Scientist: The target is an AraC effector-binding domain-containing protein from Actinomycetes.

Target sequence: MSGYEVRVEERAGRPAAVIRADVPYDDLATFLSGAFTEVMGAVAEQGASLAGPPFGRYTPTERGFGVTAGFPVDRPMPARGRVVPDKLTSGAVAVTLHTGPYSDVGEAYRAVMQWVSAHGMTVAGEAWETYLDGPEVALPRTEVCLPCTRAAATGA

Starting minibinder: KKLNKEEKIKLLFIAKQYQKRLAKLKEQYEELKNGGGDEEEIEEVKKKIEKLKEEFRSFVKSFFNQ

Here is the predicted structure of the unmutated complex.
Amino acid sequence: MSGYEVRVEERAGRPAAVIRADVPYDDLATFLSGAFTEVMGAVAEQGASLAGPPFGRYTPTERGFGVTAGFPVDRPMPARGRVVPDKLTSGAVAVTLHTGPYSDVGEAYRAVMQWVSAHGMTVAGEAWETYLDGPEVALPRTEVCLPCTRAAATGA
Amino acid sequence: KKLNKEEKIKLLFIAKQYQKRLAKLKEQYEELKNGGGDEEEIEEVKKKIEKLKEEFRSFVKSFFNQ
Repeated sequence: MSGYEVRVEERAGRPAAVIRADVPYDDLATFLSGAFTEVMGAVAEQGASLAGPPFGRYTPTERGFGVTAGFPVDRPMPARGRVVPDKLTSGAVAVTLHTGPYSDVGEAYRAVMQWVSAHGMTVAGEAWETYLDGPEVALPRTEVCLPCTRAAATGA
Repeated sequence: KKLNKEEKIKLLFIAKQYQKRLAKLKEQYEELKNGGGDEEEIEEVKKKIEKLKEEFRSFVKSFFNQ
């Protein structure tokens, strides 16, 4: 089986520019395309620079996703329209790389969850995806990131 | 109802699977419409799309109504 290799990285908190919205389950791809374009425009308009690839953080709700979508930036930025400042979570993150269609990314979530459980860790926050390649790439790379922490020790 | 961290990841995985299945059916629908598929084939795919949407909505409700 071609498996996912999972590693734990210590991530620094970084300033970000994002759009947050409640997005119906059926509309996510369209929303992300528009959101990333809008964030890039706002960053450029303010003379700041993107500091990494785009990301999406997702919280499922009864009606869809609570979505935070945007880019890390080189400095904190004031809000402009829908584009607001945010900060990436610092700390331990279980990370795996998915190479292939975005539609298949669910297997990476399963792999990361299994790894975290098997290594005595617990989920510490909301998962996110980092899109390393654009839609023009045939087999795009997507990092799946899951905040984690060591499970509290109990007596043996 | 508030979901715990594991339930959120489970539902996220299931939502991604739903989106994959829906995208395939929508692609099939567009190919039939654009390629001159017969009316019966087009209607069958439309029914599959509606059934999938209803099944997913019902599943999501169970997470929040239980």

All structures and binding outcomes here are predictions, with no experimental measurements behind them.

What does Q19N do in the binder's first helix?

Colleague: Predicted affinity is about the same. Q19 hydrogen-bonds to the backbone of target Y25 and rests against target F65, while the shorter asparagine only grazes them. That hydrogen bond therefore seems dispensable. The starting design remains the incumbent.

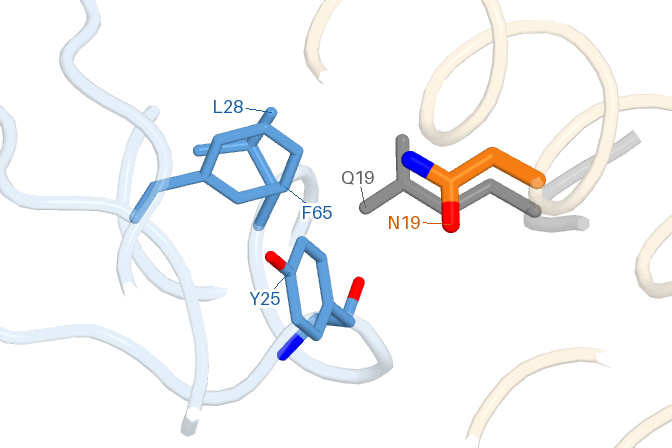
Q19N beside target Y25, L28 and F65, with the old side chain gray, the new one orange and target residues blue. Each close-up shows one of several predicted models, with close polar atoms joined by dashes; some don't hold up in repeat predictions, and the text doesn't count them.

Scientist: And next door, Y18E?

Colleague: The design is level by the score, so the incumbent stays. Y18 hydrogen-bonds to target D26, whereas glutamate finds no lasting partner. Elsewhere, binder Q17 gains a hydrogen bond to target E107 and binder K16 meets target Y58 and F65, while binder K8, A15 and F64 lose contacts. These shifts may cancel out.

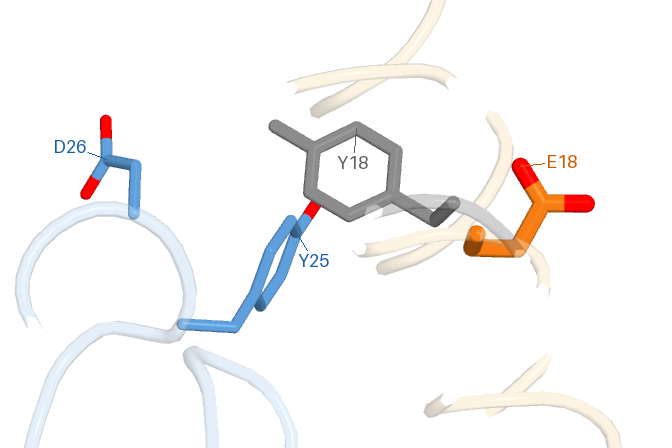
Y18E with target Y25 and D26.

Scientist: What about K53R, in the second helix?

Colleague: That is a predicted gain. K53 hardly reaches target D26, but arginine forms a salt bridge with it. Its longer reach and broad guanidinium group probably make the carboxylate easier to engage. This design becomes the incumbent, and R53 carries forward.

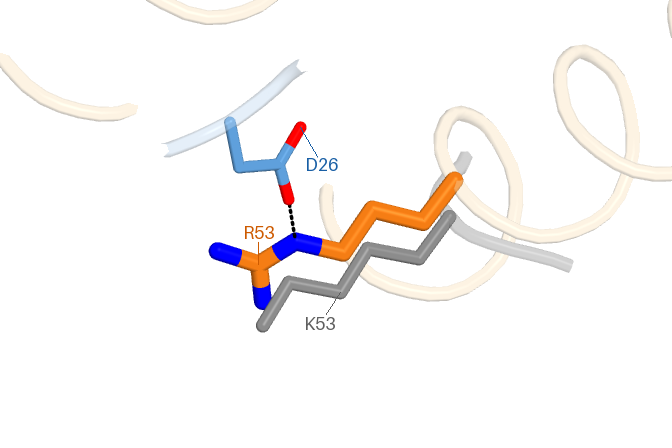
K53R with target D26.

Scientist: Back in the first helix, how does I9D fare?

Colleague: It is far inferior by the score and is dropped. I9 sits against target M113, V123, A127 and L146, a hydrophobic patch. With aspartate, the binder cannot be placed reliably, so there are no new contacts to read. Burying a charge among those nonpolar groups would likely be costly.

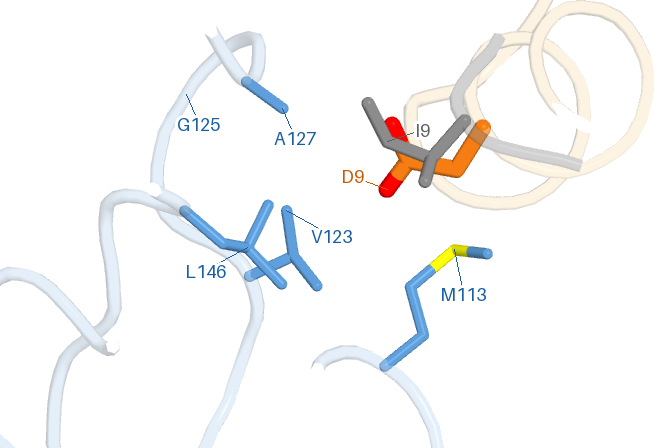
I9D with target M113, V123, G125, A127 and L146.

Scientist: What happens with K16W?

Colleague: There is a large predicted loss, and the incumbent holds. K16 lies along target V105 and Y109 and ends in a salt bridge with target E129. The tryptophan design has no trustworthy binding arrangement. I infer that a bulky, neutral ring suits this site poorly compared with a slim chain tipped with positive charge.

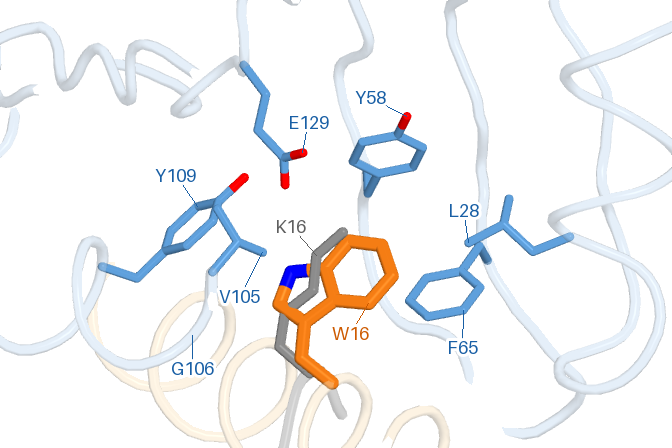
K16W among target L28, Y58, F65, V105, G106, Y109 and E129.

Scientist: And K5L, near the binder's N-terminus?

Colleague: The modelled interaction is essentially unchanged, and the replacement is not kept. K5 touches target V123 and A124 and hydrogen-bonds to the latter's backbone. Leucine gives up that bond but keeps both neighbours and adds target G125, while binder K8 gains a salt bridge to target E126. Nonpolar contact appears to serve about as well here.

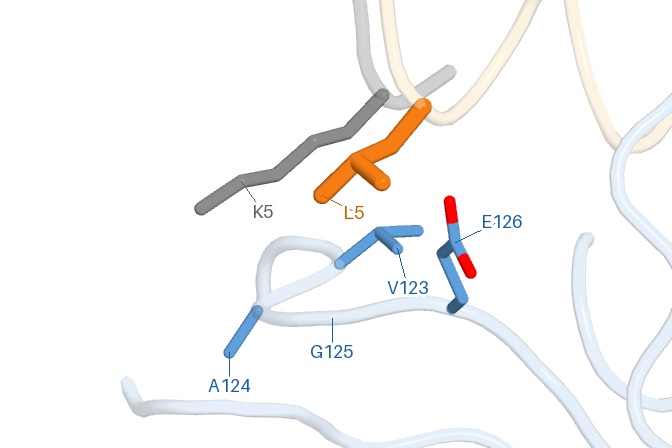
K5L with target V123, A124, G125 and E126.

Scientist: How does K20V compare?

Colleague: Predicted affinity is lower, so K20 stays. The lysine contacts target S103 and forms a salt bridge with target D104. Valine touches target Y102 and S103 but cannot pair with the acid, and binder K5, K8 and I9 also lose contacts. The missing charge pair is a plausible cause, though valine is also less comfortable in a helix.

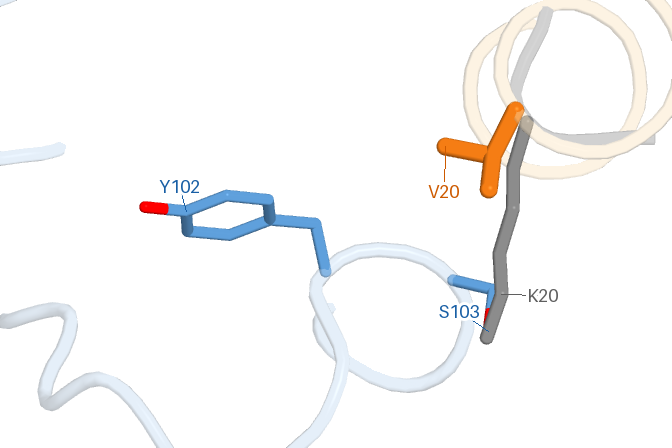
K20V near target Y102 and S103, with the old binder superimposed on the new pose.

Scientist: What does Q19E give?

Colleague: The modelled interaction gets much weaker, and the design is set aside. Glutamine's hydrogen bond to the backbone of target Y25 and its contact with target F65 give way to an uncertain pose. Since asparagine is tolerated with hardly any contact, the lost bond alone is an unlikely explanation. A negative charge beside those aromatic residues is the better suspect.

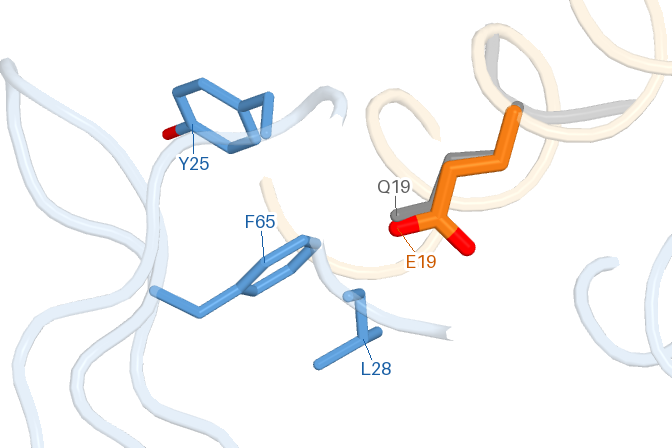
Q19E with target Y25, L28 and F65.

Scientist: What is the effect of F13Y?

Colleague: The design is inferior by the score, and F13 stays. Phenylalanine lies against G106, Y109 and R110 on a target helix. Tyrosine keeps G106 and R110 and adds a hydrogen bond to R110, but loses Y109. The new bond may not repay the cost of accommodating a hydroxyl and shedding its water.

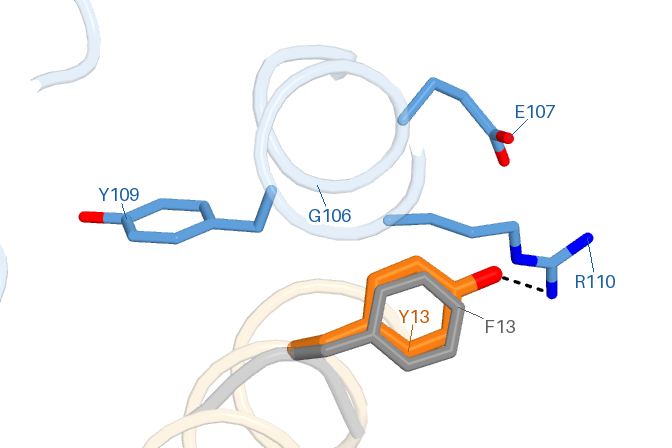
F13Y against target G106, E107, Y109 and R110.

Scientist: And K8H?

Colleague: It brings a predicted loss and is not adopted. K8 runs alongside target T59 and P60. Histidine keeps only T59, and binder L12 loses its contact with target Y58. The ring may fit this edge less easily than a flexible chain.

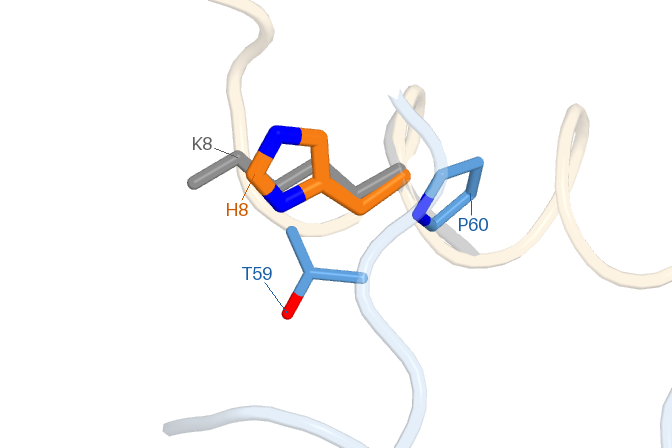
K8H with target T59 and P60.

Scientist: What about K8A at the same position?

Colleague: Predicted affinity holds steady, as does the incumbent. Alanine keeps target P60 and lets go of T59, while binder Y18 loses its packing against target D26. So the lysine's length and charge seem unnecessary, which suggests that histidine's drawback is something it introduces, such as awkward bulk.

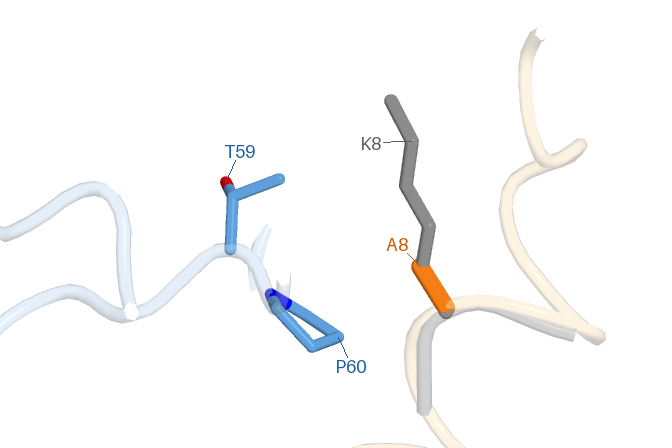
K8A with target T59 and P60.

Scientist: How does Y18R turn out?

Colleague: It is a large predicted loss, so Y18 remains. Tyrosine leans on target D26 and hydrogen-bonds to it, while the arginine design yields no dependable pose. The contacts do not explain this, since arginine ought to suit an acid and glutamate is tolerated in the starting design. Crowding or repulsion with binder R53, now paired with that same aspartate, is one guess.

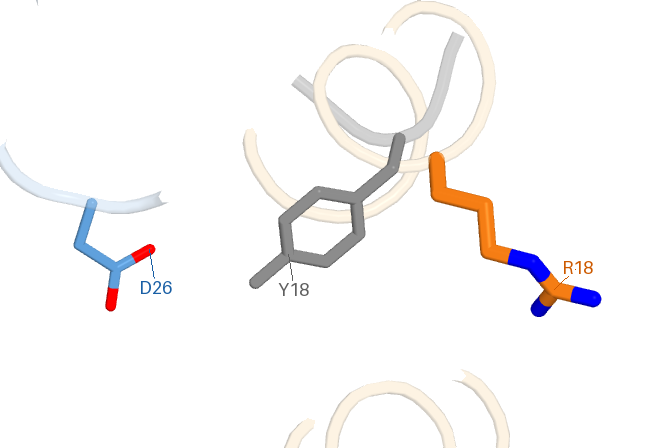
Y18R with target D26.

Scientist: And L11M?

Colleague: The two designs are comparable by the score, and L11 stays. Leucine and methionine both rest on target P60, although binder Y18 loses its packing against target D26. Either nonpolar side chain seems adequate to cover the proline.

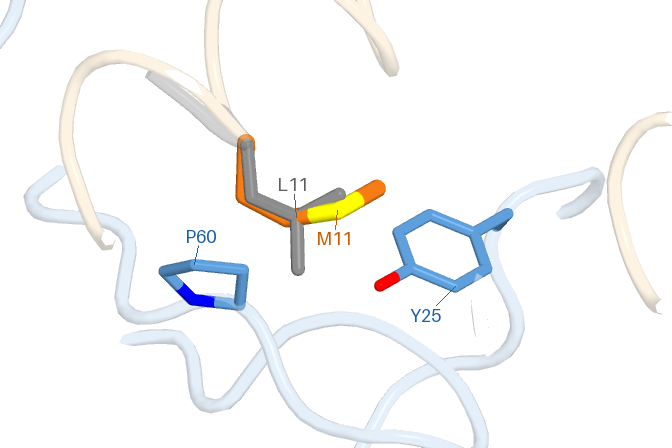
L11M near target Y25 and P60.

Scientist: What does I9W do?

Colleague: Predicted affinity is much lower, and the incumbent is unchanged. Isoleucine fits against target M113, V123, A127 and L146, but with tryptophan no convincing complex emerges. The large ring probably overfills the space. Taken with aspartate, this suggests that the patch selects for size as well as nonpolar character.

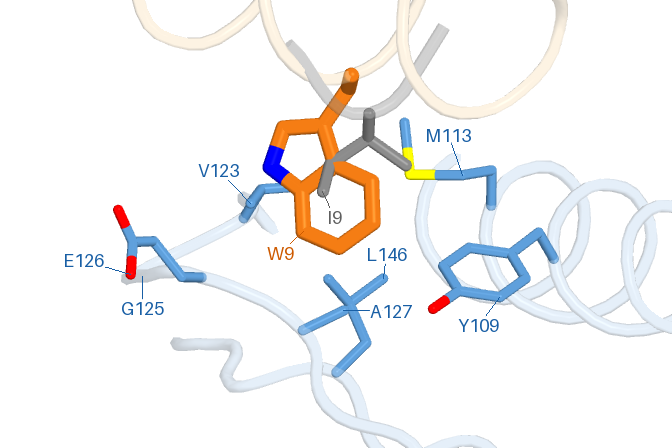
I9W among target Y109, M113, V123, G125, E126, A127 and L146.

Scientist: In the second helix, what about V60M?

Colleague: There is no clear predicted gain or loss, so V60 stays. Both side chains touch target Y25 and E62. Binder K8 gains a salt bridge to target E126, while binder K8, L12 and Y18 each give up some packing. The extra length finds no new partner of its own.

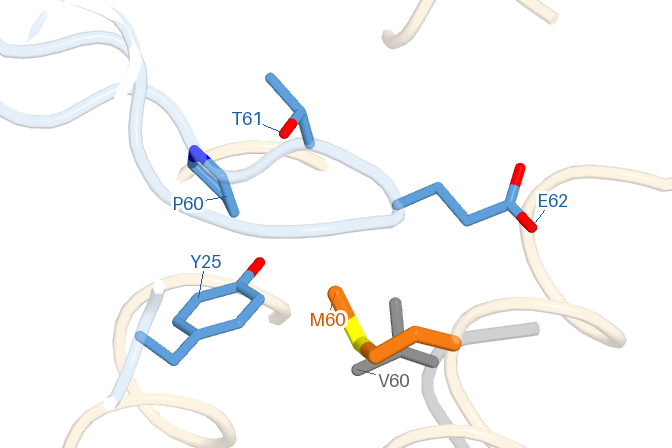
V60M with target Y25, P60, T61 and E62.

Scientist: How does I9L fare?

Colleague: The modelled interaction gets much stronger. Leucine keeps target M113 and L146 while losing isoleucine's contacts with V123 and A127. Binder F13 now reaches target M113, though binder K8 and L12 lose target P60 and Y58, respectively. Those changes alone do not explain so large a gain. Leucine branches farther from the backbone and favors helices more, so it may seat the helix better. The new incumbent carries I9L+K53R.

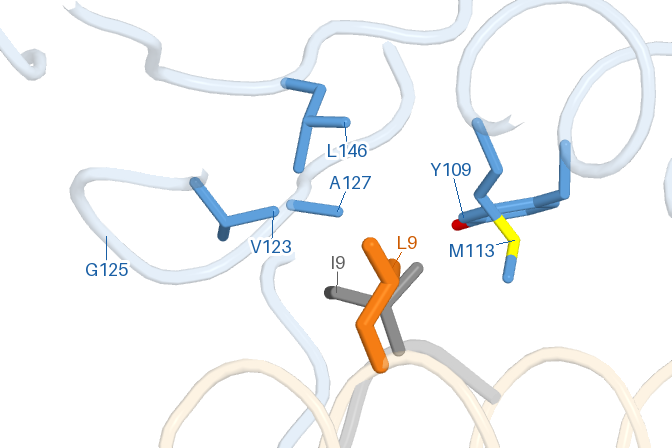
I9L among target Y109, M113, V123, G125, A127 and L146.

Scientist: With L9 in place, what does F13Y do?

Colleague: Predicted affinity is lower than the incumbent's, and F13 is retained. Phenylalanine now touches target G106, R110 and M113. Tyrosine hydrogen-bonds to R110 and keeps M113 but loses G106, while binder K8 gains a salt bridge to target E126. In both backgrounds the hydroxyl finds a partner and the ring gives up some packing, which suggests that close fit matters more here.

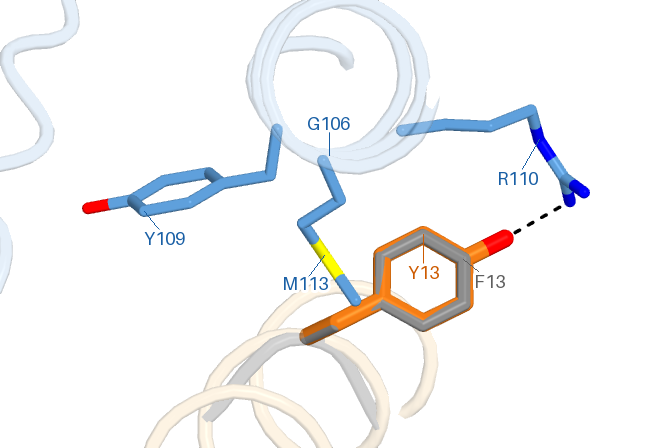
F13Y in the L9 background, with target G106, Y109, R110 and M113.

Scientist: And Q19L?

Colleague: This design is superior by the score and becomes the incumbent. Leucine gives up the hydrogen bond to the backbone of target Y25 but stays against target F65. Binder K8 regains target P60, and binder L12 regains target Y58. With asparagine neutral and glutamate strongly disfavored, I infer that this site rewards nonpolar contact and resists negative charge.

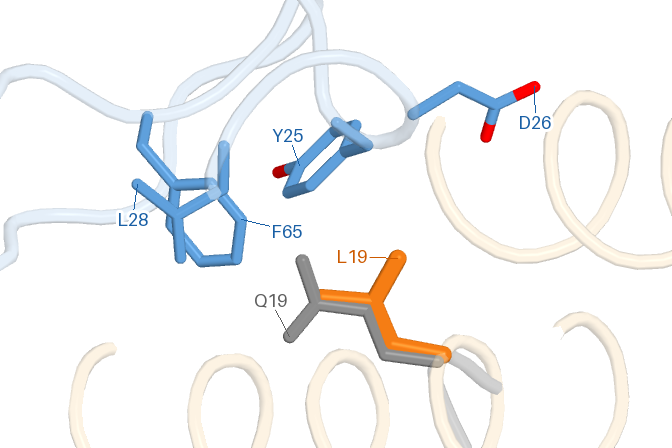
Q19L with target Y25, D26, L28 and F65.

Scientist: Which design is best overall?

Colleague: The one with I9L+Q19L+K53R, which shows a large predicted gain over the start and has a confidently modelled interface. In that model, binder L9 touches target Y109 and V123 as well as M113 and L146.

Final sequence: KKLNKEEKLKLLFIAKQYLKRLAKLKEQYEELKNGGGDEEEIEEVKKKIEKLREEFRSFVKSFFNQ

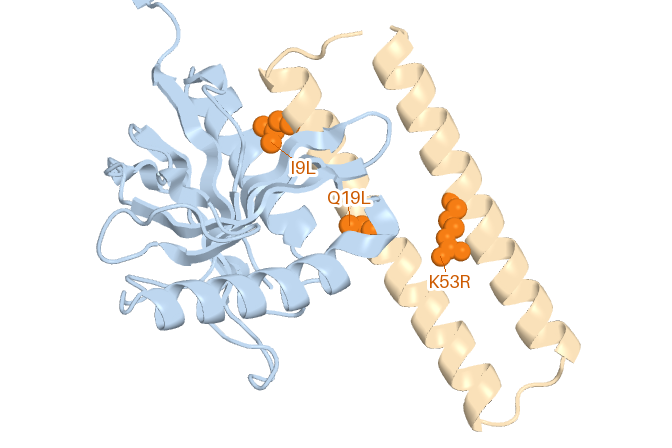
The whole final complex, with the target pale blue, the binder pale orange and the side chains that differ from the start as orange spheres.

Scientist: What does this target want from a binder?

Colleague: The predictions favor a first helix with a closely fitted nonpolar face. On the binder, that means leucine at 9 against target M113 and L146, phenylalanine at 13 along target G106, R110 and M113, and leucine at 19 against target F65. Binder L12 and A15 fill out that face, and binder F56 and F64 add support from the second helix, though none of these four is varied here.

They also favor positive side chains that reach the target's acids: binder K16 to target E129, binder K20 to target D104 and binder R53 to target D26. Binder Y18 hydrogen-bonds to that same D26, although the bond looks dispensable in the starting design. Binder positions 5, 8, 11 and 60 are more forgiving, accepting leucine, alanine, methionine and methionine, respectively, without predicted benefit.

The replacements to avoid, by these predictions, are acids at binder positions 9 and 19, tryptophan at 9 or 16, tyrosine at 13, histidine at 8, valine at 20, and arginine at 18, at least alongside R53. On the nonpolar face, shape appears to count for more than an extra hydrogen bond.